A binder for this bacteriocin immunity protein from Lactobacillaceae has to cover a mostly helical surface on which leucine, methionine and tyrosine lie among lysines and other polar side chains. The chemical problem is to shield the greasy parts from water while leaving the polar groups either solvated or paired.

Target sequence: MDHGHKDLSTISTLISELPKTKKFKEESDFKALYLYLKNELQGDYIPVIINNMAKKISSYLMTHNYSAPKELLDLQKELLKLNTKQNSLRHLPFLFNIY

Starting design, a 79-residue helical minibinder: MSKLERQIIKTYFETEAMVKEVKGKNDDLEEQFEVLALDVLKLLLDVEGGAVDAKEGKQNLKNYKKMAKEFMKKWAEMQ

A model of the two together, with the target as the first chain:
């Protein structure tokens, strides 16, 4: 079994923290974001799931000036690390050569 | 490497420098800069890999630069 299932389990756990936040109770856009993320967990291809989640959260953060509960920022940090790791393996030598 | 890609890299390093600047001094701004820097790095990889075209890439970079300036202003006001 590769790392994908462990990564998705970690992401699922982080998503489960979002309904516990004050923002979830108070803001319809945040509730909608949570529901989108839960639906994405039902997908079949983990790299696409991670990419779609990161894109949606980035859009939410941009329209809210990156003012969000720590739980969402922690989730996005993990998603971006996983997404970058997946992509940067093709480009790692180049990045190291920039200094 | 394209001009756009060089501009994205520059923005990434400027944002990462701010993570180090605020580290230990303001936990909220530290995390905001860190997540923003990671968003910028993703943009670089998406542009290089073709998932985001140059027009969309330039607009996204403009938005990220604006957000970084807003965080830097907040930080400067706290000094």
């Amino acid at each position: 079994m590769d790392h994908g299932h462990k990564d998705l389990s970690t992401i699922s756990t982080l998503i489960s923290e979002l309904p516990k936040t004050k923002k979830f109770k108070e803001e319809s856009d945040f509730k909608a974001l949570y529901l989108y993320l839960k639906n994405e967990l039902q997908g079949d291809y983990i790299p696409v799931i991670i990419n779609n989640m990161a894109k949606k959260i980035s859009s939410y953060l941009m329209t809210h000036n990156y003012s969000a509960p720590k739980e969402l920022l922690d989730l996005q940090k993990e998603l971006l690390k996983l997404n970058t790791k997946q992509n940067s393996l093709r480009h790692l030598p180049f990045l190291f050569n920039i200094y | 490497m394209s001009k756009l890609e060089r501009q994205i890299i520059k923005t990434y390093f400027e944002t990462e420098a701010m993570v180090k600047e605020v580290k230990g001094k303001n936990d909220d701004l530290e995390e905001q800069f860190e997540v923003l820097a990671l968003d910028v790095l993703k943009l670089l990889l998406d542009v290089e890999g073709g998932a985001v075209d140059a027009k969309e890439g330039k607009q996204n970079l403009k938005n990220y630069k604006k957000m970084a300036k807003e965080f830097m202003k907040k930080w400067a006001e706290m000094q």

All structures and outcomes here are model predictions, untested by experiment. Each variant mutates the binder, starting from the best design so far.

## Variant 1: L38→D

Q: L38, on binder helix 2, rests against target K77 and L80. Up, down or flat: how does L38→D affect predicted binding?

A: Down, by a lot. The model finds no reliable placement for the binder. Aspartate probably fails to replace leucine's nonpolar contact and is costly to bury, even near a lysine.

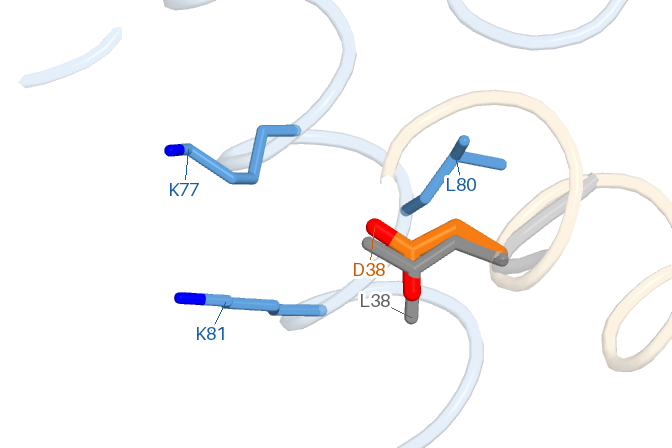
L38→D laid onto the earlier design's pose, with the old side chain gray, the new one orange, and target K77, L80 and K81 blue. Only one of the repeated predictions is pictured each time, with dashes for its possible hydrogen bonds; the discussion ignores those that don't recur across predictions.

## Variant 2: D28→M

Q: D28, on binder helix 2, has no lasting contact with the target. How does D28→M stack up against the starting design on predicted binding?

A: Far ahead, and it becomes the best design so far. Methionine just grazes target A68, K70 and L73. Such light contact hardly explains so large a gain, so removing the negative charge may also matter.

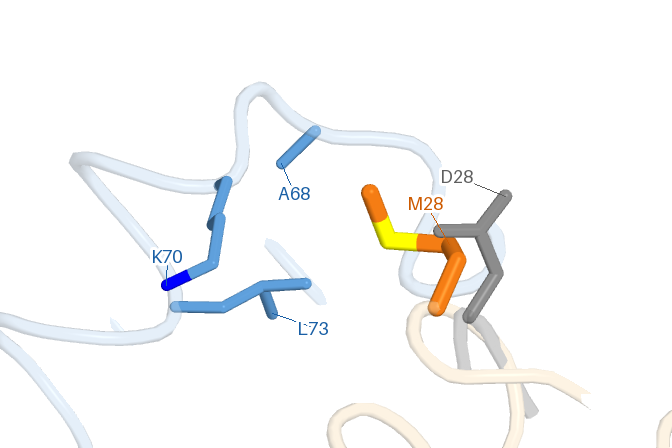
D28→M beside target A68, K70 and L73.

## Variant 3: D39→E + N63→D

Q: Binder D39, on helix 2, hydrogen-bonds to target S58, Y66 and Q76, while binder N63, on helix 3, leans on target M62. What is the expected affinity change for D39→E + N63→D?

A: A large decrease. E39 still bonds to target S58 and Q76 and touches L80, but loses the bond to Y66. Binder D63 only brushes target M62. Glutamate may be too long for this polar cluster, and aspartate may sit poorly beside methionine, but their effects cannot be separated.

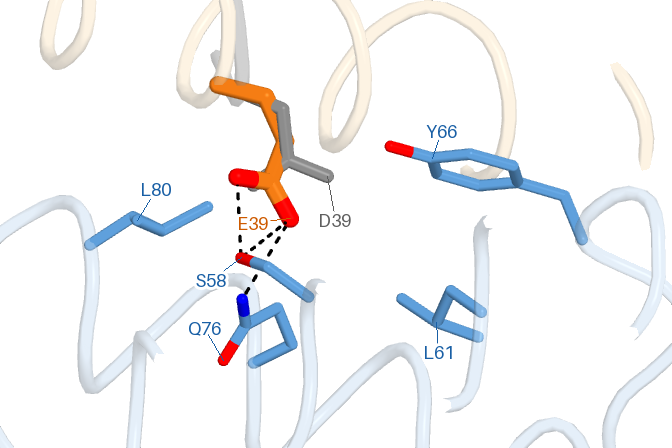
D39→E among target S58, L61, Y66, Q76 and L80.

## Variant 4: E34→Q

Q: E34, on binder helix 2, lies against target K77 and forms a salt bridge with it. In which direction does E34→Q push modelled binding?

A: Nowhere much, and E34 stays. Glutamine keeps the packing and hydrogen-bonds to the same lysine, suggesting that a neutral polar partner is enough here.

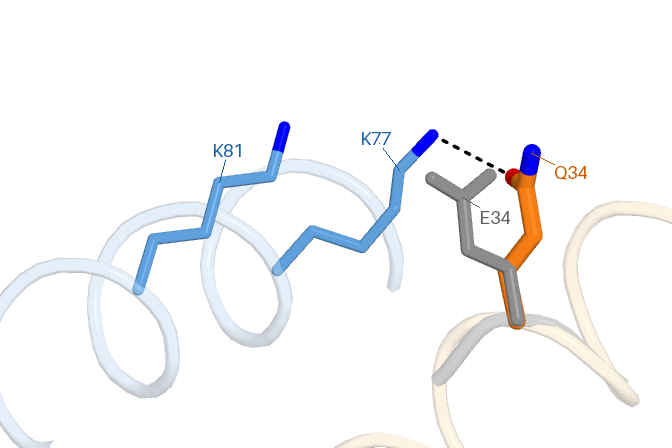
E34→Q beside target K77 and K81.

## Variant 5: V35→K

Q: V35, on binder helix 2, nestles among target Y66, L73, Q76 and K77. Does V35→K leave predicted binding up, down or flat?

A: Sharply down. No dependable bound arrangement emerges. A long, charged side chain probably cannot be accommodated in the largely nonpolar space that valine fills.

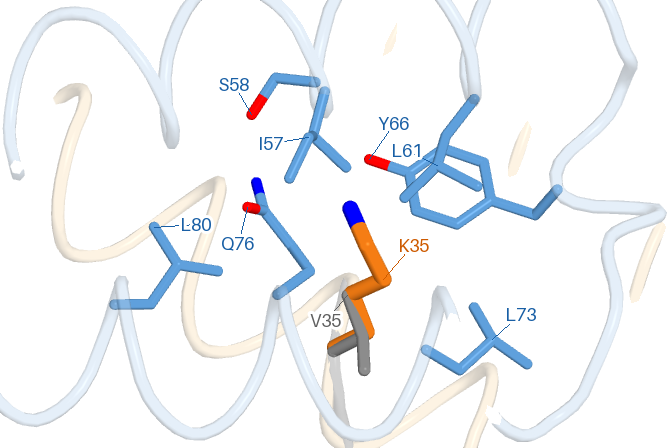
V35→K laid onto the earlier design's pose, with target I57, S58, L61, Y66, L73, Q76 and L80.

## Variant 6: M67→F

Q: M67, on binder helix 3, sits against target M62, N65 and Y66. How does M67→F compare with the best design so far on computed binding?

A: Far behind it. Phenylalanine touches the same residues, and binder K42 even gains a hydrogen bond to target N83, so the contacts do not explain the loss. Perhaps a rigid ring fits less well than flexible methionine.

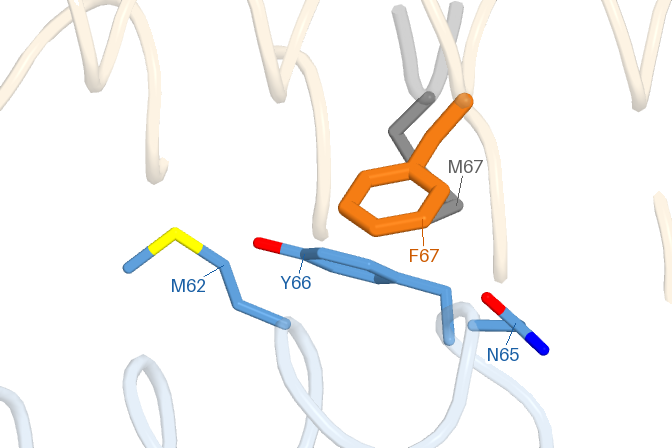
M67→F beside target M62, N65 and Y66.

## Variant 7: L44→M

Q: L44, on binder helix 2, makes no consistent target contact. What change in affinity is expected from L44→M?

A: None to speak of, so L44 is retained. Methionine does not engage the target either, which probably explains the tolerance. Elsewhere, binder I9 picks up contact with target L95 without evident benefit.

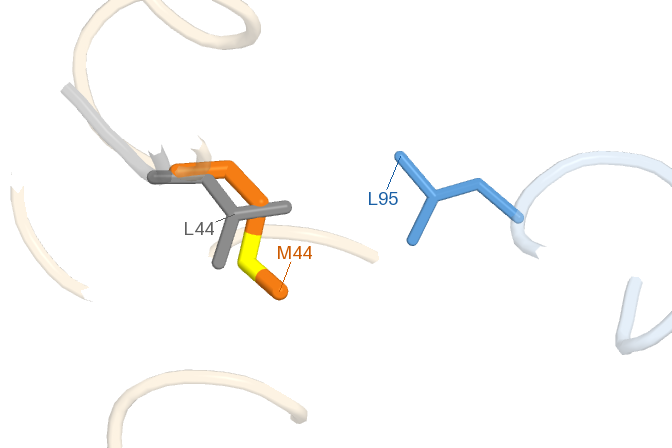
L44→M with target L95.

## Variant 8: N63→F

Q: N63, on binder helix 3, touches target M62. Which way does N63→F move predicted binding?

A: Steeply downward. The ring meets target M62 and Y66, and binder I9, F13 and L41 gain contacts with target L95, F96 and L92, respectively. The added contacts leave the drop unexplained, though a bulky ring may disturb how helix 3 settles.

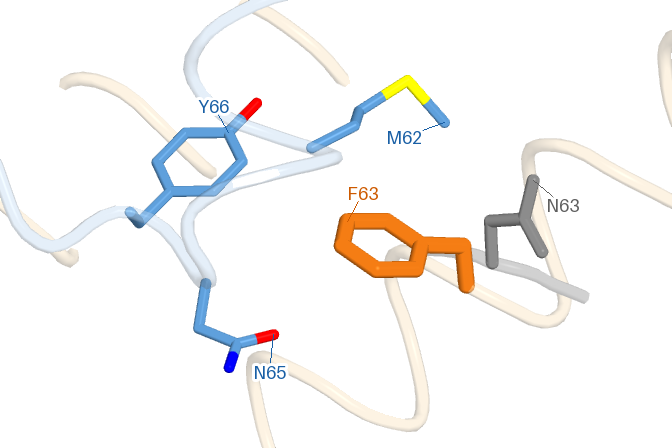
N63→F beside target M62, N65 and Y66.

## Variant 9: E31→R

Q: E31, on binder helix 2, forms salt bridges with target K70 and K77 and touches L73. It also hydrogen-bonds to the backbone of target D74, close to that residue's negative charge. Up, down or flat: what does E31→R do to predicted binding?

A: Up, and the mutation is carried forward. Arginine lies along target K70, L73 and D74 and forms a salt bridge with D74, while binder K42 gains a hydrogen bond to target N83. Turning repulsion from the aspartate into attraction seems to outweigh the lost lysine pairings.

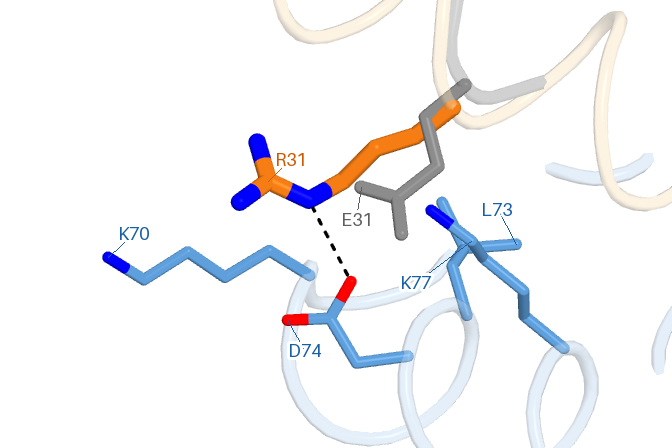
E31→R among target K70, L73, D74 and K77.

## Variant 10: E48→Q

Q: E48, on binder helix 2, now only skims target H91. How does E48→Q stack up against the best design so far on modelled binding?

A: Ahead of it, so Q48 is kept. Glutamine has no persistent target contact, although binder L45 gains packing against target N87. Removing a charge may help the neighboring stretch of helix settle, but the contacts offer no firm explanation.

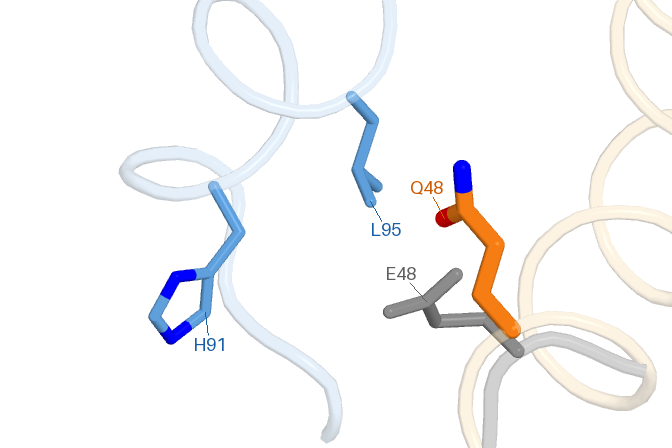
E48→Q with target H91 and L95.

## Variant 11: E70→L + F71→L

Q: On binder helix 3, E70 has no stable target contact and F71 rests on target Y66. What is the expected affinity change for E70→L + F71→L?

A: An increase, and both mutations are carried forward. L70 lies against target N65, which binder L71 touches only lightly, and binder M67 regains contact with target M62. The leucines may seat this helix better against the target loop, but neither can be credited alone.

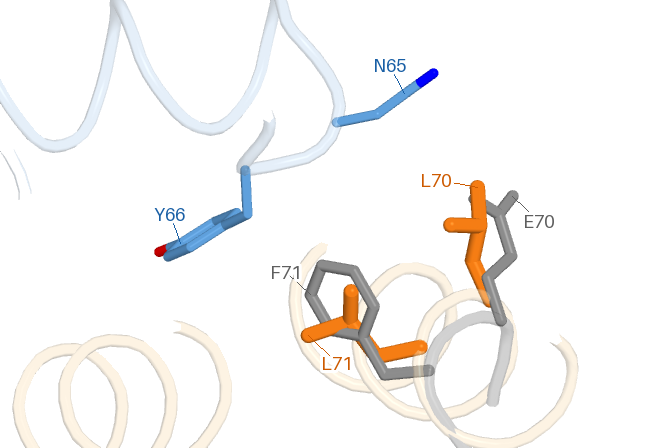
E70→L + F71→L beside target N65 and Y66.

## Variant 12: L71→H

Q: L71, on binder helix 3, makes glancing contact with target N65. In which direction does L71→H push predicted binding?

A: Strongly downward. The binder adopts a different pose, in which histidine contacts target M62 and Y66 and hydrogen-bonds to Y66, including through backbone. These new bonds apparently do not compensate for leaving the earlier arrangement.

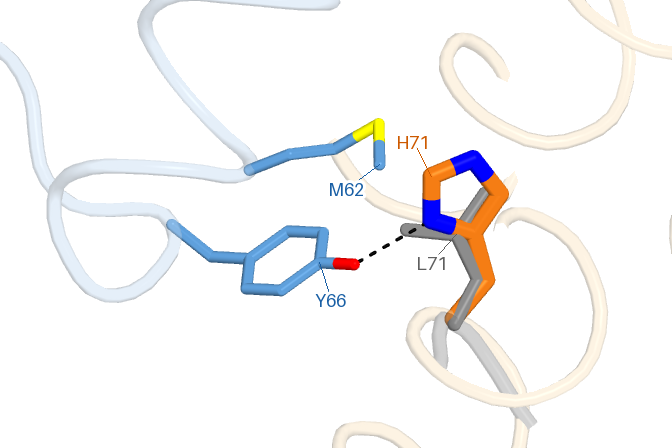
L71→H with the old binder laid onto the new pose, beside target M62 and Y66.

## Variant 13: L45→V

Q: L45, on binder helix 2, covers target T84, N87 and S88. Is computed binding up, down or flat with L45→V?

A: Flat, and L45 stays. Valine retains only target N87, while binder I9 and L38 gain contacts with target L95 and K81, respectively. Either these offset the loss or leucine's extra reach contributes little.

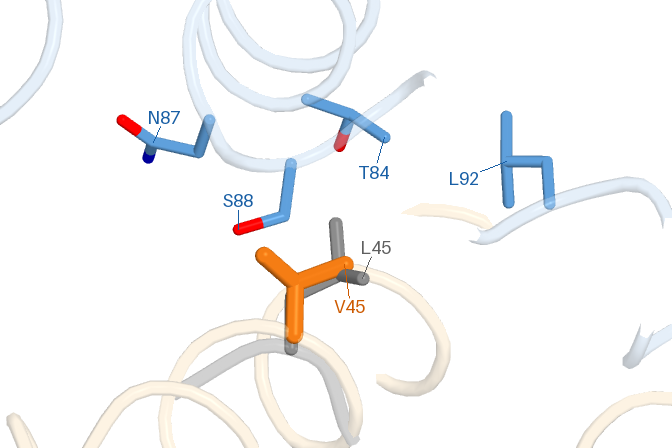
L45→V beside target T84, N87, S88 and L92.

## Variant 14: V35→H

Q: V35, on binder helix 2, now fits against target L73, Q76 and K77. Where does V35→H stand against the best design so far on predicted binding?

A: Far behind it. The pose shifts, with histidine touching target L61, Y66, A68, L72 and L73 and hydrogen-bonding to Q76. Binder R31 and Q32 find new contacts, but binder M28 loses target K70 and binder R31 loses target L73. Like lysine, histidine is probably too large and polar for valine's place.

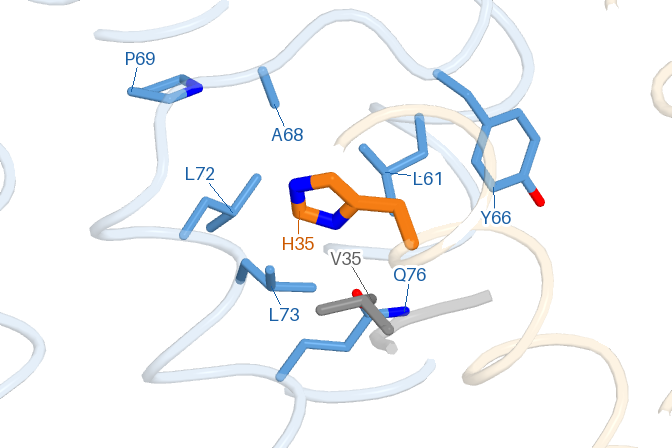
V35→H among target L61, Y66, A68, P69, L72, L73 and Q76.

## Variant 15: M67→K

Q: M67, on binder helix 3, contacts target M62, N65 and Y66. What is M67→K expected to do to affinity?

A: Cause a large decrease. The model cannot settle on a bound position. Lysine is flexible like methionine but would probably bury a charge. Together with the phenylalanine result, this suggests that both shape and nonpolar character matter here.

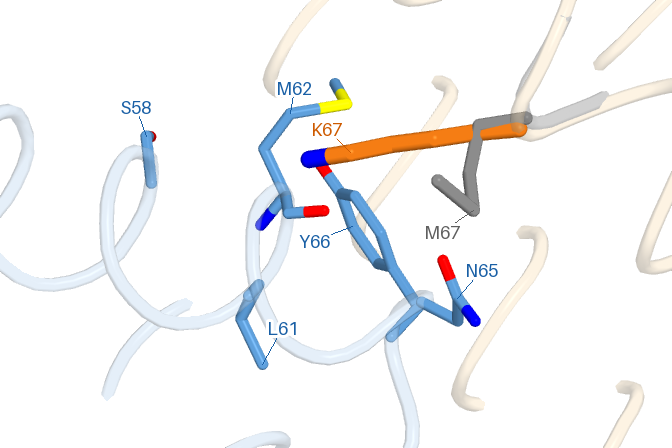
M67→K laid onto the earlier design's pose, with target S58, L61, M62, N65 and Y66.

## Variant 16: M72→K + Q79→N

Q: Neither M72, on binder helix 3, nor Q79, at the binder's tail, keeps contact with the target. Which way does M72→K + Q79→N push modelled binding?

A: It stays about where it was, and the pair is not adopted. The new residues also remain off the interface, which likely explains the indifference. Binder K42 loses its hydrogen bond to target N83 and binder M67 its contact with target M62, at no clear cost.

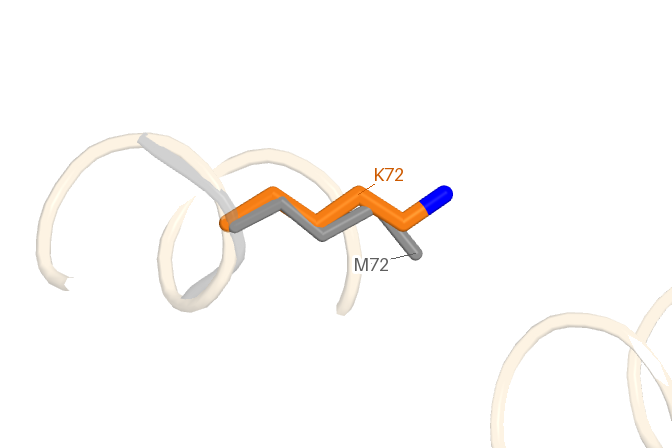
M72→K, with no target residue close enough to be drawn.

## What this target wants

The best design overall is variant 11, which carries D28→M + E31→R + E48→Q + E70→L + F71→L. Its predicted binding is far better than that of the starting design, and its interface is modelled with confidence.

Final sequence: MSKLERQIIKTYFETEAMVKEVKGKNDMLERQFEVLALDVLKLLLDVQGGAVDAKEGKQNLKNYKKMAKLLMKKWAEMQ

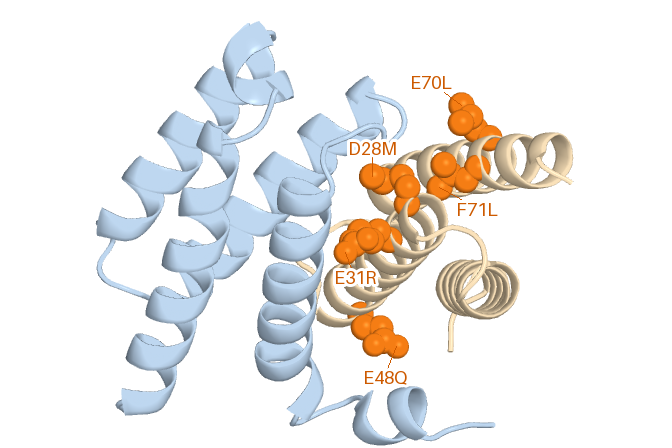
The whole final complex, with the target pale blue, the binder pale orange, and side chains that differ from the start as orange spheres.

Binder helix 2 carries most of the modelled interface. The predictions favor a small nonpolar valine at 35 and a leucine at 38, facing the target helix around L73, K77 and L80. They also favor keeping D39 bonded to target S58, Y66 and Q76, although its replacement is tested only in a pair. On binder helix 3, they favor compact N63 and flexible, uncharged M67 against target M62, with leucines at binder 70 and 71 supported as a combination.

Around this core, the predictions prefer methionine to aspartate at binder 28, arginine at 31 opposite target D74, and neutral glutamine at binder 48. Binder positions 34, 44 and 45 tolerate conservative changes, and 72 and 79 tolerate the paired swap. The changes to avoid are charge at 35, 38 or 67, bulky rings at 35, 63 or 67, and histidine at 71, even where they add contacts.